Designing a minibinder for an Enterobacterales N-acetyltransferase domain-containing protein

An arginine on one strand of the target, an N-acetyltransferase domain-containing protein from Enterobacterales, gave this site its character. It offered a binder a positive charge to pair with, a long side chain to lie against and a backbone open to hydrogen bonding. All structures and outcomes described here were computed from predicted complexes rather than measured.

Target sequence: MTLQIRQATLADSVLLNEMGFRIYRAHFQHMWVSEAEMNDFLVSEYSLSTLEKSLRDRSVSWYVAETDRPIGFAKLTWQSTIPETELSGVLLNKLYLCPAETSKRYGQLMFERIKELARSNGKDFLWLEVLEQNERARKFYDKQGMQFIKAIVFETASQRSILKIMGISL

Starting minibinder, 70 residues: MTEEQVRELIREVLRYYEHDDDLEVEATFLRQEGNRWEFEAAESNGKRWHVIVREFPDGSKRVYLFQLPN

Co-folded model of the target and the binder:
């Protein structure tokens, strides 16, 4: 199956809503102490109203990854400064595949396509946040040549976790 | 949060980050702007950090850790 990556439009809001909730839960539900906190996060990120607003926002773009069917998605913010620094570039907000499709091959193909999109948009730096607990993702980004920049400890009422900020020159 | 609460949060966060519950941390206040706090922290192992704490309306916090050269 040949992987295709297409830019999402408003017509994709229901698809992204369904994929966002389902794929996130499949990968990360076990990492949350509070189901309510996770659900609040999911609504904040993937509700139809959030997605419709985001899809109209010229500063962000969503992409759907497809073979014979949708299998994942990505979100980019085209110009974003790493909080509390002066370093700015494309933020890769989200890069997710269905669990059954999480081969390193599809992930690498998506990441390479994202770098091509960023370069063609005139960007020279790409960055992201990844949970320290997500060893598979961290190893994947290390293999893509991303470098550790700093850590953020994220704390809620229920839990503390580490987000690593990684970046790469394009 | 009070300055003392943020100082204790920074100690807890660095112990958590370093996986060392016994880590000694000296956190020195630098400035505050609203819900944003800046500290410098020194660990007993010699590491030094510029630390920024942000509190959000929902009560969640982000603690940014910038390791300083020795």
């Amino acid at each position: 199956m040949t992987l295709q990556i297409r830019q999402a439009t408003l017509a994709d809001s229901v698809l992204l809503n369904e994929m966002g909730f389902r794929i996130y839960r499949a990968h990360f539900q076990h990492m949350w102490v509070s189901e309510a906190e996770m659900n609040d996060f999911l609504v904040s990120e993937y509700s139809l109203s959030t997605l419709e607003k985001s899809l109209r926002d010229r500063s962000v773009s969503w992409y759907v990854a497809e073979t014979d069917r949708p299998i994942g998605f990505a979100k980019l913010t085209w110009q974003s400064t790493i909080p509390e620094t002066e370093l700015s570039g494309v933020l890769l907000n989200k890069l997710y595949l269905c669990p059954a499709e999480t081969s390193k091959r599809y992930g690498q193909l998506m990441f390479e396509r994202i770098k091509e999109l960023a370069r063609s948009n005139g960007k020279d730096f790409l960055w992201l946040e990844v949970l320290e607990q997500n060893e598979r993702a961290r190893k994947f980004y290390d293999k893509q040549g991303m470098q550790f920049i700093k850590a953020i400890v994220f704390e809620t009422a229920s839990q503390r976790s580490i987000l690593k900020i990684m970046g790469i020159s394009l | 949060m009070t300055e003392e609460q943020v100082r204790e949060l920074i100690r807890e966060v660095l112990r958590y980050y370093e996986h060392d519950d016994d880590l000694e941390v000296e956190a020195t206040f630098l400035r505050q702007e609203g819900n944003r706090w800046e500290f410098e922290a020194a660990e007993s192992n010699g590491k030094r950090w510029h630390v920024i704490v942000r509190e959000f309306p929902d009560g969640s916090k982000r603690v940014y850790l910038f390791q300083l050269p020795n």

The binder's fourth strand ran alongside a target strand, with K61, V63 and L65 forming backbone hydrogen bonds to target E155, V153 and A151, respectively. From its first helix, E12 and Y16 met the arginine, R160, while V13 rested on target V153. Binder R36 and R54 formed salt bridges with E84 in a target loop. Each variant below carried substitutions in the binder and was compared with the reference, the best design up to that point.

With K61M+R62D, the binder was predicted to grip the target far more loosely than the reference did. M61 lost the backbone hydrogen bond to target E155. R62 had lain against target I152 and F154, but the short aspartate reached only I152. Either change could have loosened the pairing of the strands.

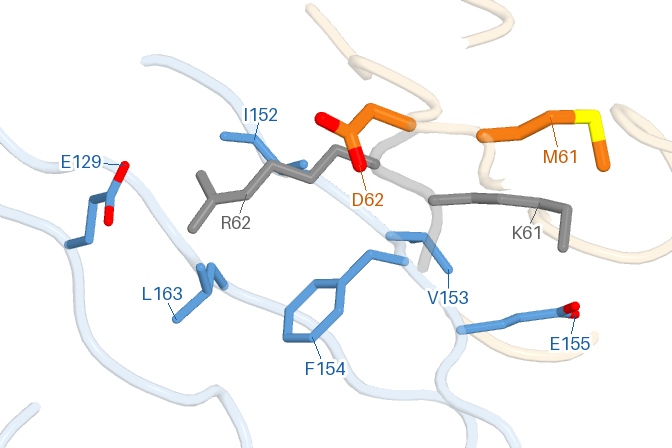
K61M+R62D near target I152, F154 and E155, with old side chains in gray, new ones in orange and target residues in blue. These views use one predicted model apiece and draw its polar contacts as dashes; the text counts only contacts that most of the models share.

The predicted outcome of E12Y+R62V for engagement of the target was a large loss. The substitutions removed the charge that paired with target R160 and the long side chain that covered target I152 and F154. The binder could not be placed reliably, so its new contacts were unknown.

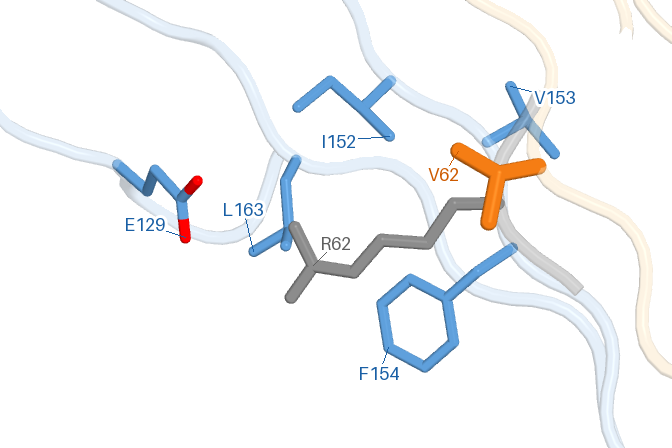
R62V beside target I152, V153 and F154.

Introducing Y16E+K61V greatly decreased the binder's predicted affinity. Y16 had spread across target V153, R160, S161 and I162 and formed a hydrogen bond to the backbone of R160, while K61 had paired with target E155. No dependable arrangement of the complex emerged. Losing the broad aromatic surface was a plausible cause, though it could not be separated from the strand substitution.

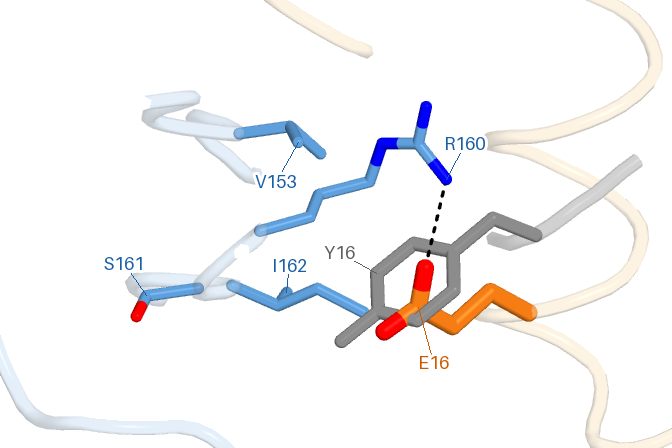
Y16E among target V153, R160, S161 and I162.

Once Y16L+Y17F was made in the helix, the modelled grip was looser than that of the reference. L16 still touched target R160 and I162, but gave up V153, S161 and the hydrogen bond. F17 kept the contacts with target A151 and I162 and added F148 and K164, and binder H19 gained a hydrogen bond to target E132. These gains apparently did not make up for a smaller side chain with no hydroxyl at position 16.

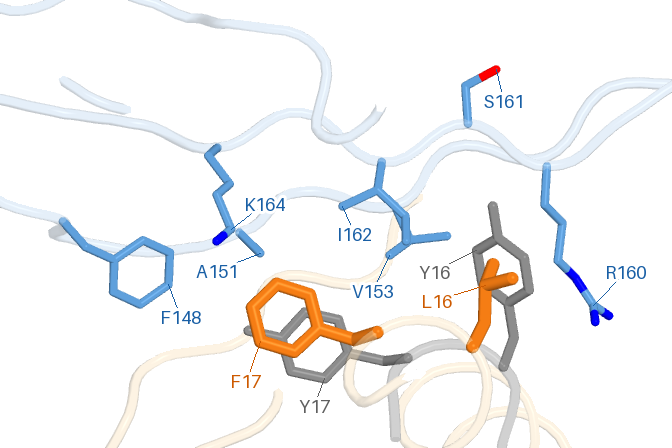
Y16L+Y17F with target F148, A151, R160, I162 and K164.

For Y16L+R36T, the computed outcome was a large loss of engagement. The variant lacked both the tyrosine ring beside target R160 and an arginine on the second strand that had paired with target E84. Weakening separate parts of the interface together may have been too much, but the complex was too uncertain for its contacts to be read.

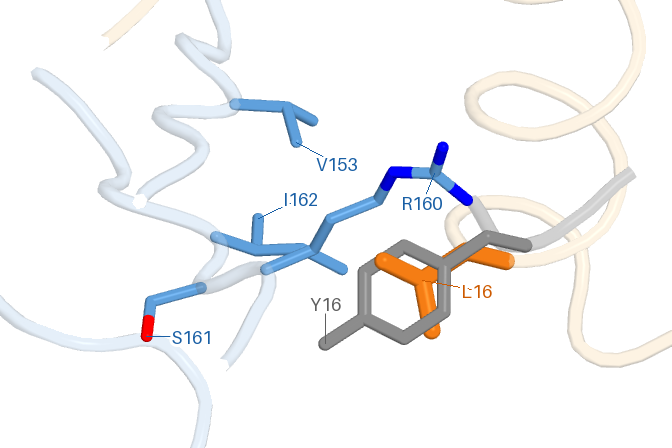
Y16L facing target V153, R160 and I162.

Introducing K61V+R62E decreased the expected affinity. V61 preserved the hydrogen bond to target E155, a main-chain bond that needs no particular side chain. E62 touched target F154 but no longer I152, suggesting that glutamate covered this hydrophobic patch less well than the longer arginine.

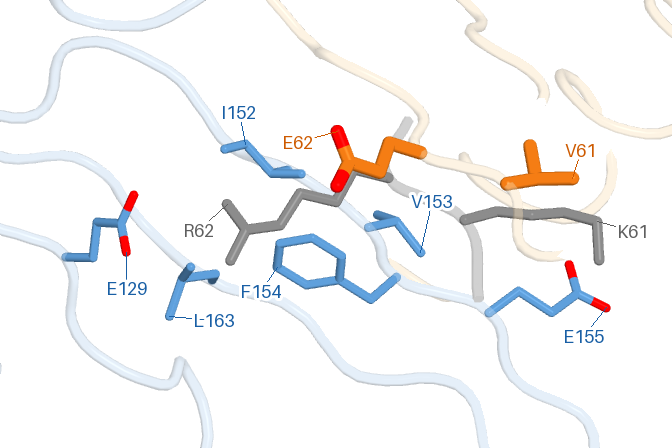
K61V+R62E alongside target I152, F154 and E155.

With Y16D+K61L, the binder was predicted to hold the target much more loosely. D16 formed a salt bridge with target R160 but lost the tyrosine's hydrogen bond and its packing against V153, S161 and I162. L61 kept the backbone bond to target E155 and leaned on that residue, and binder H19 bonded to target E132. A new charge pair seemed a poor exchange for the ring.

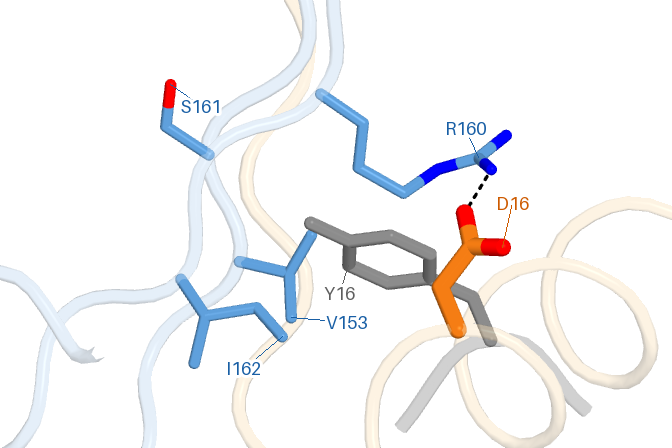
Y16D near target R160, S161 and I162.

The modelled result of Y16E+I52V was a loss of engagement. E16 also formed a salt bridge with target R160 at the expense of the tyrosine's wider contacts. On the third strand, V52 stayed against target E84 as isoleucine had, and binder K61 gained a salt bridge to target E155. The lost contacts pointed to position 16 as the likelier cause.

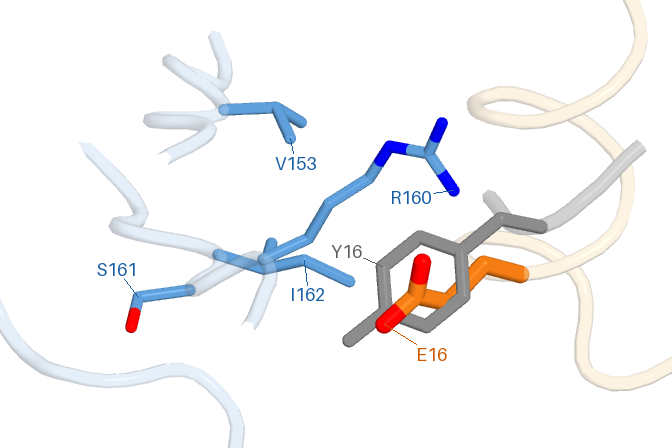
Y16E beside target V153, R160 and I162.

Introducing R62E+L65I lowered the predicted affinity. Again E62 retained target F154 and let go of I152. I65 maintained the backbone bond to target A151 and added packing there, while binder E12 came close to the like charge of target E155. Reduced coverage at position 62 and charge repulsion may both have contributed.

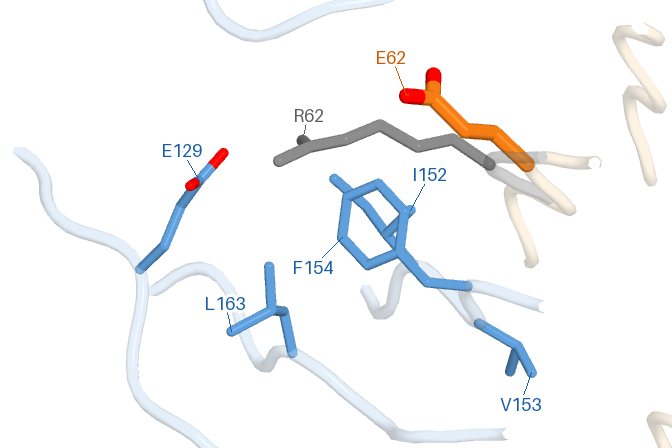
R62E next to target I152 and F154.

Once D22G+K61A was made, the computed grip was about as tight as that of the reference, which remained the starting design. Binder position 22, in a loop, had no lasting target contact before or after. A61 lost the backbone bond to target E155 and only grazed V153 and F154. Neither the lysine nor that bond appeared essential here, which cast more suspicion on R62D in the first variant.

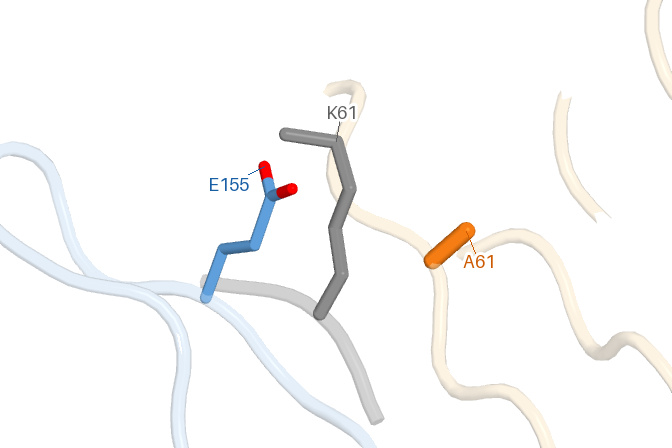
K61A near target E155.

The predicted outcome of Y17F+F66E was a large improvement in engagement, and this variant became the reference. F66 had rested on target E84 and K150, whereas E66 kept the K150 contact and answered its positive charge with a salt bridge. F17, lacking the hydroxyl, stayed on the hydrophobic target residues A151 and I162 and reached K164. Binder H19 bonded to target E132. Both F17 and the H19 bond had also appeared in the less favorable Y16L+Y17F, but Y16L could have masked a benefit there, so neither substitution could take sole credit.

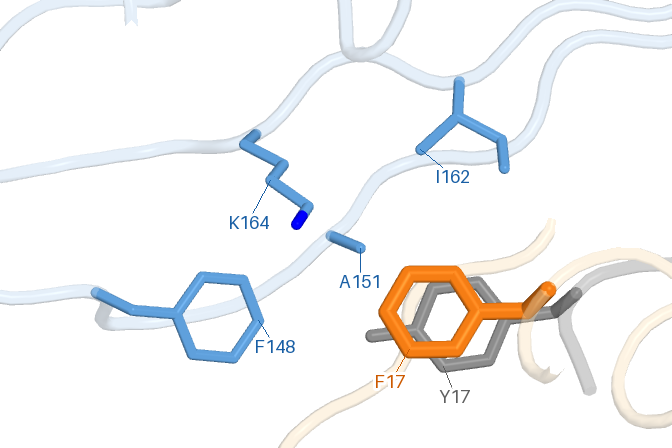
Y17F among target F148, A151, I162 and K164.

Introducing E12R+Y16E left the predicted affinity about unchanged, and the reference was kept. E16 lost the tyrosine's hydrogen bond and its contact with target I162, but took over the salt bridge to R160 from position 12. R12 paired with target E155 instead, though it sat near the positive R160. Binder W49 and L65 gained packing against target F148 and A151, respectively. The rearranged charges and added packing may have compensated for the missing ring.

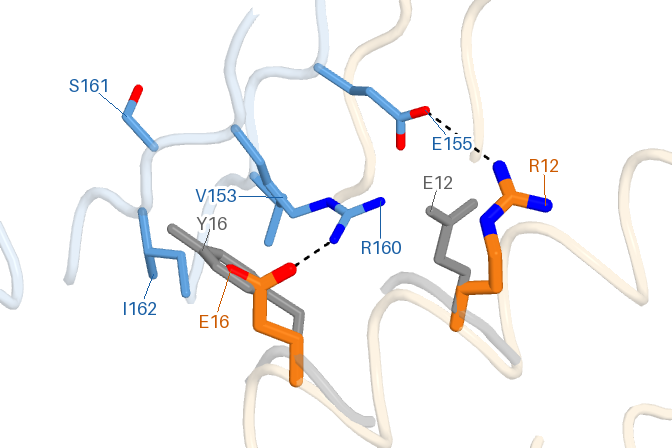
E12R+Y16E with target E155, R160 and I162.

With H50K+Y64D, the binder was predicted to grip more tightly, and both substitutions joined the reference. Y64 had lain on target P83, E84 and I152. D64 kept the E84 and I152 contacts and formed a salt bridge with target K150, while binder E66 lost its own bridge to that lysine. Binder R62 gained packing against target P83 and I152. On the third strand, K50 just brushed target E84, where histidine had made no steady contact. Its charge might have eased the repulsion between D64 and E84, but neither substitution was tested alone.

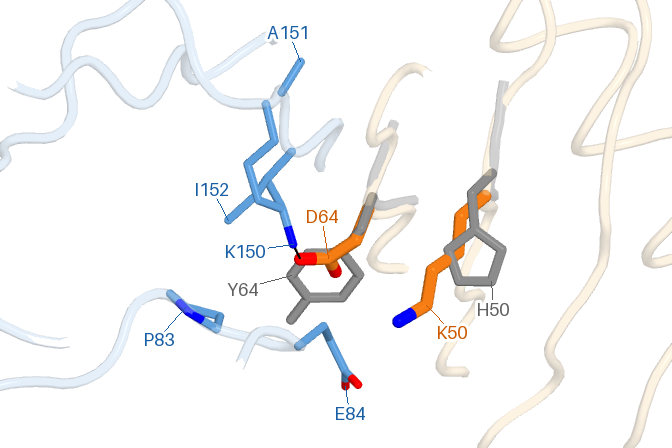
H50K+Y64D near target P83, E84, K150 and I152.

For I52K+K61R, the computed outcome was a loss of engagement. K52 added a salt bridge to target E84 and a hydrogen bond to its backbone, and R61 added a salt bridge to target E155 while keeping the strand pairing. Binder W49 also reached target F148. However, binder R54 lost its bridge to E84, and R62 came away from target P83. The new lysine may have displaced an established partner of E84.

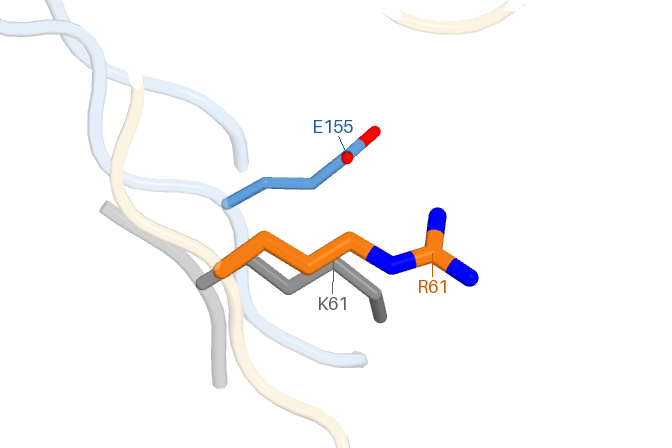
K61R beside target E155.

Introducing H19Y+S60N left the expected affinity much the same, and neither substitution was carried forward. In the binder's loop, Y19 bonded to target E132 as histidine had, so one hydrogen bond donor replaced another. S60 had only skimmed target E155 and T156, and N60 settled against T156 with no evident benefit.

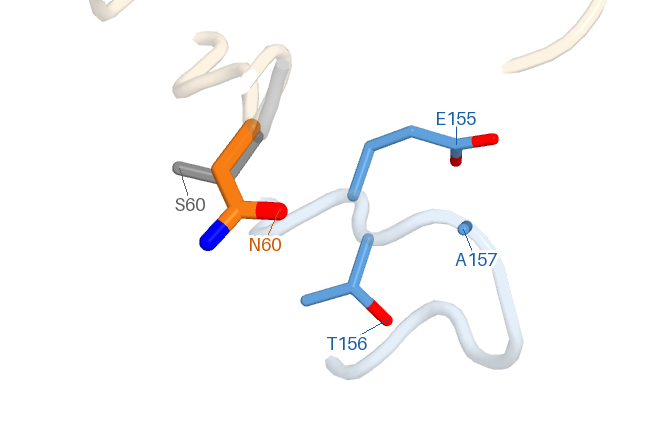
S60N near target E155, T156 and A157.

Once K61G+L65N was made, the modelled grip was far looser than that of the reference. Both positions kept their backbone bonds, to target E155 and A151, so the contacts did not explain the result. Glycine and asparagine are generally poor strand formers and may have destabilized the binder's pairing strand.

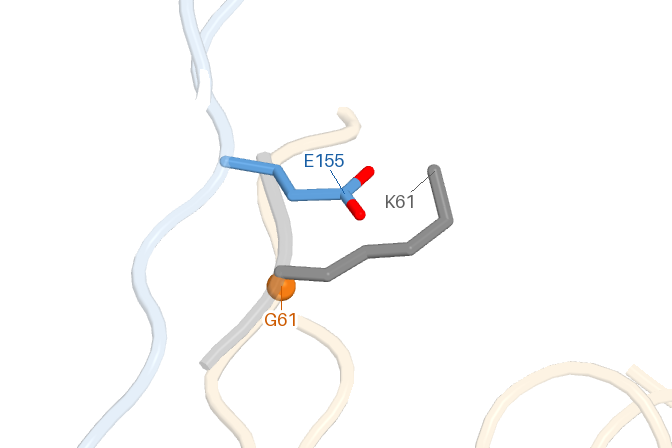
K61G next to target E155.

The best design overall carried Y17F+H50K+Y64D+F66E. It was predicted to engage the target far better than the starting design, with a confidently modelled interface.

Final sequence: MTEEQVRELIREVLRYFEHDDDLEVEATFLRQEGNRWEFEAAESNGKRWKVIVREFPDGSKRVDLEQLPN

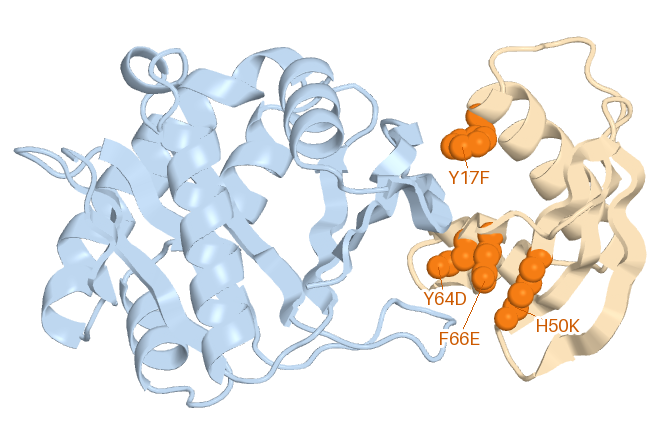
The final complex, with the target in pale blue, the binder in pale orange and the side chains of Y17F+H50K+Y64D+F66E as orange spheres.

The predictions favored a binder that paired its fourth strand with target A151 to E155 through positions 61, 63 and 65, and laid a long arginine at 62 across target P83, I152 and F154. On the helix, they favored valine at 13 and aromatic rings at 16 and 17 over target A151, V153 and I162, with E12 and Y16 engaging target R160. A hydrogen bond donor at binder position 19 suited target E132. Both improvements included an acidic residue near target K150, at binder position 66 or 64, while R36, I52 and R54 held target E84.

The predictions argued against shorter or acidic residues at binder position 62, poor strand formers at 61 and 65 together, and crowding target E84 with a lysine at 52. Replacing Y16 was tolerated only alongside E12R, in an already improved design. Because every variant carried two substitutions, these preferences at single positions remained inferences.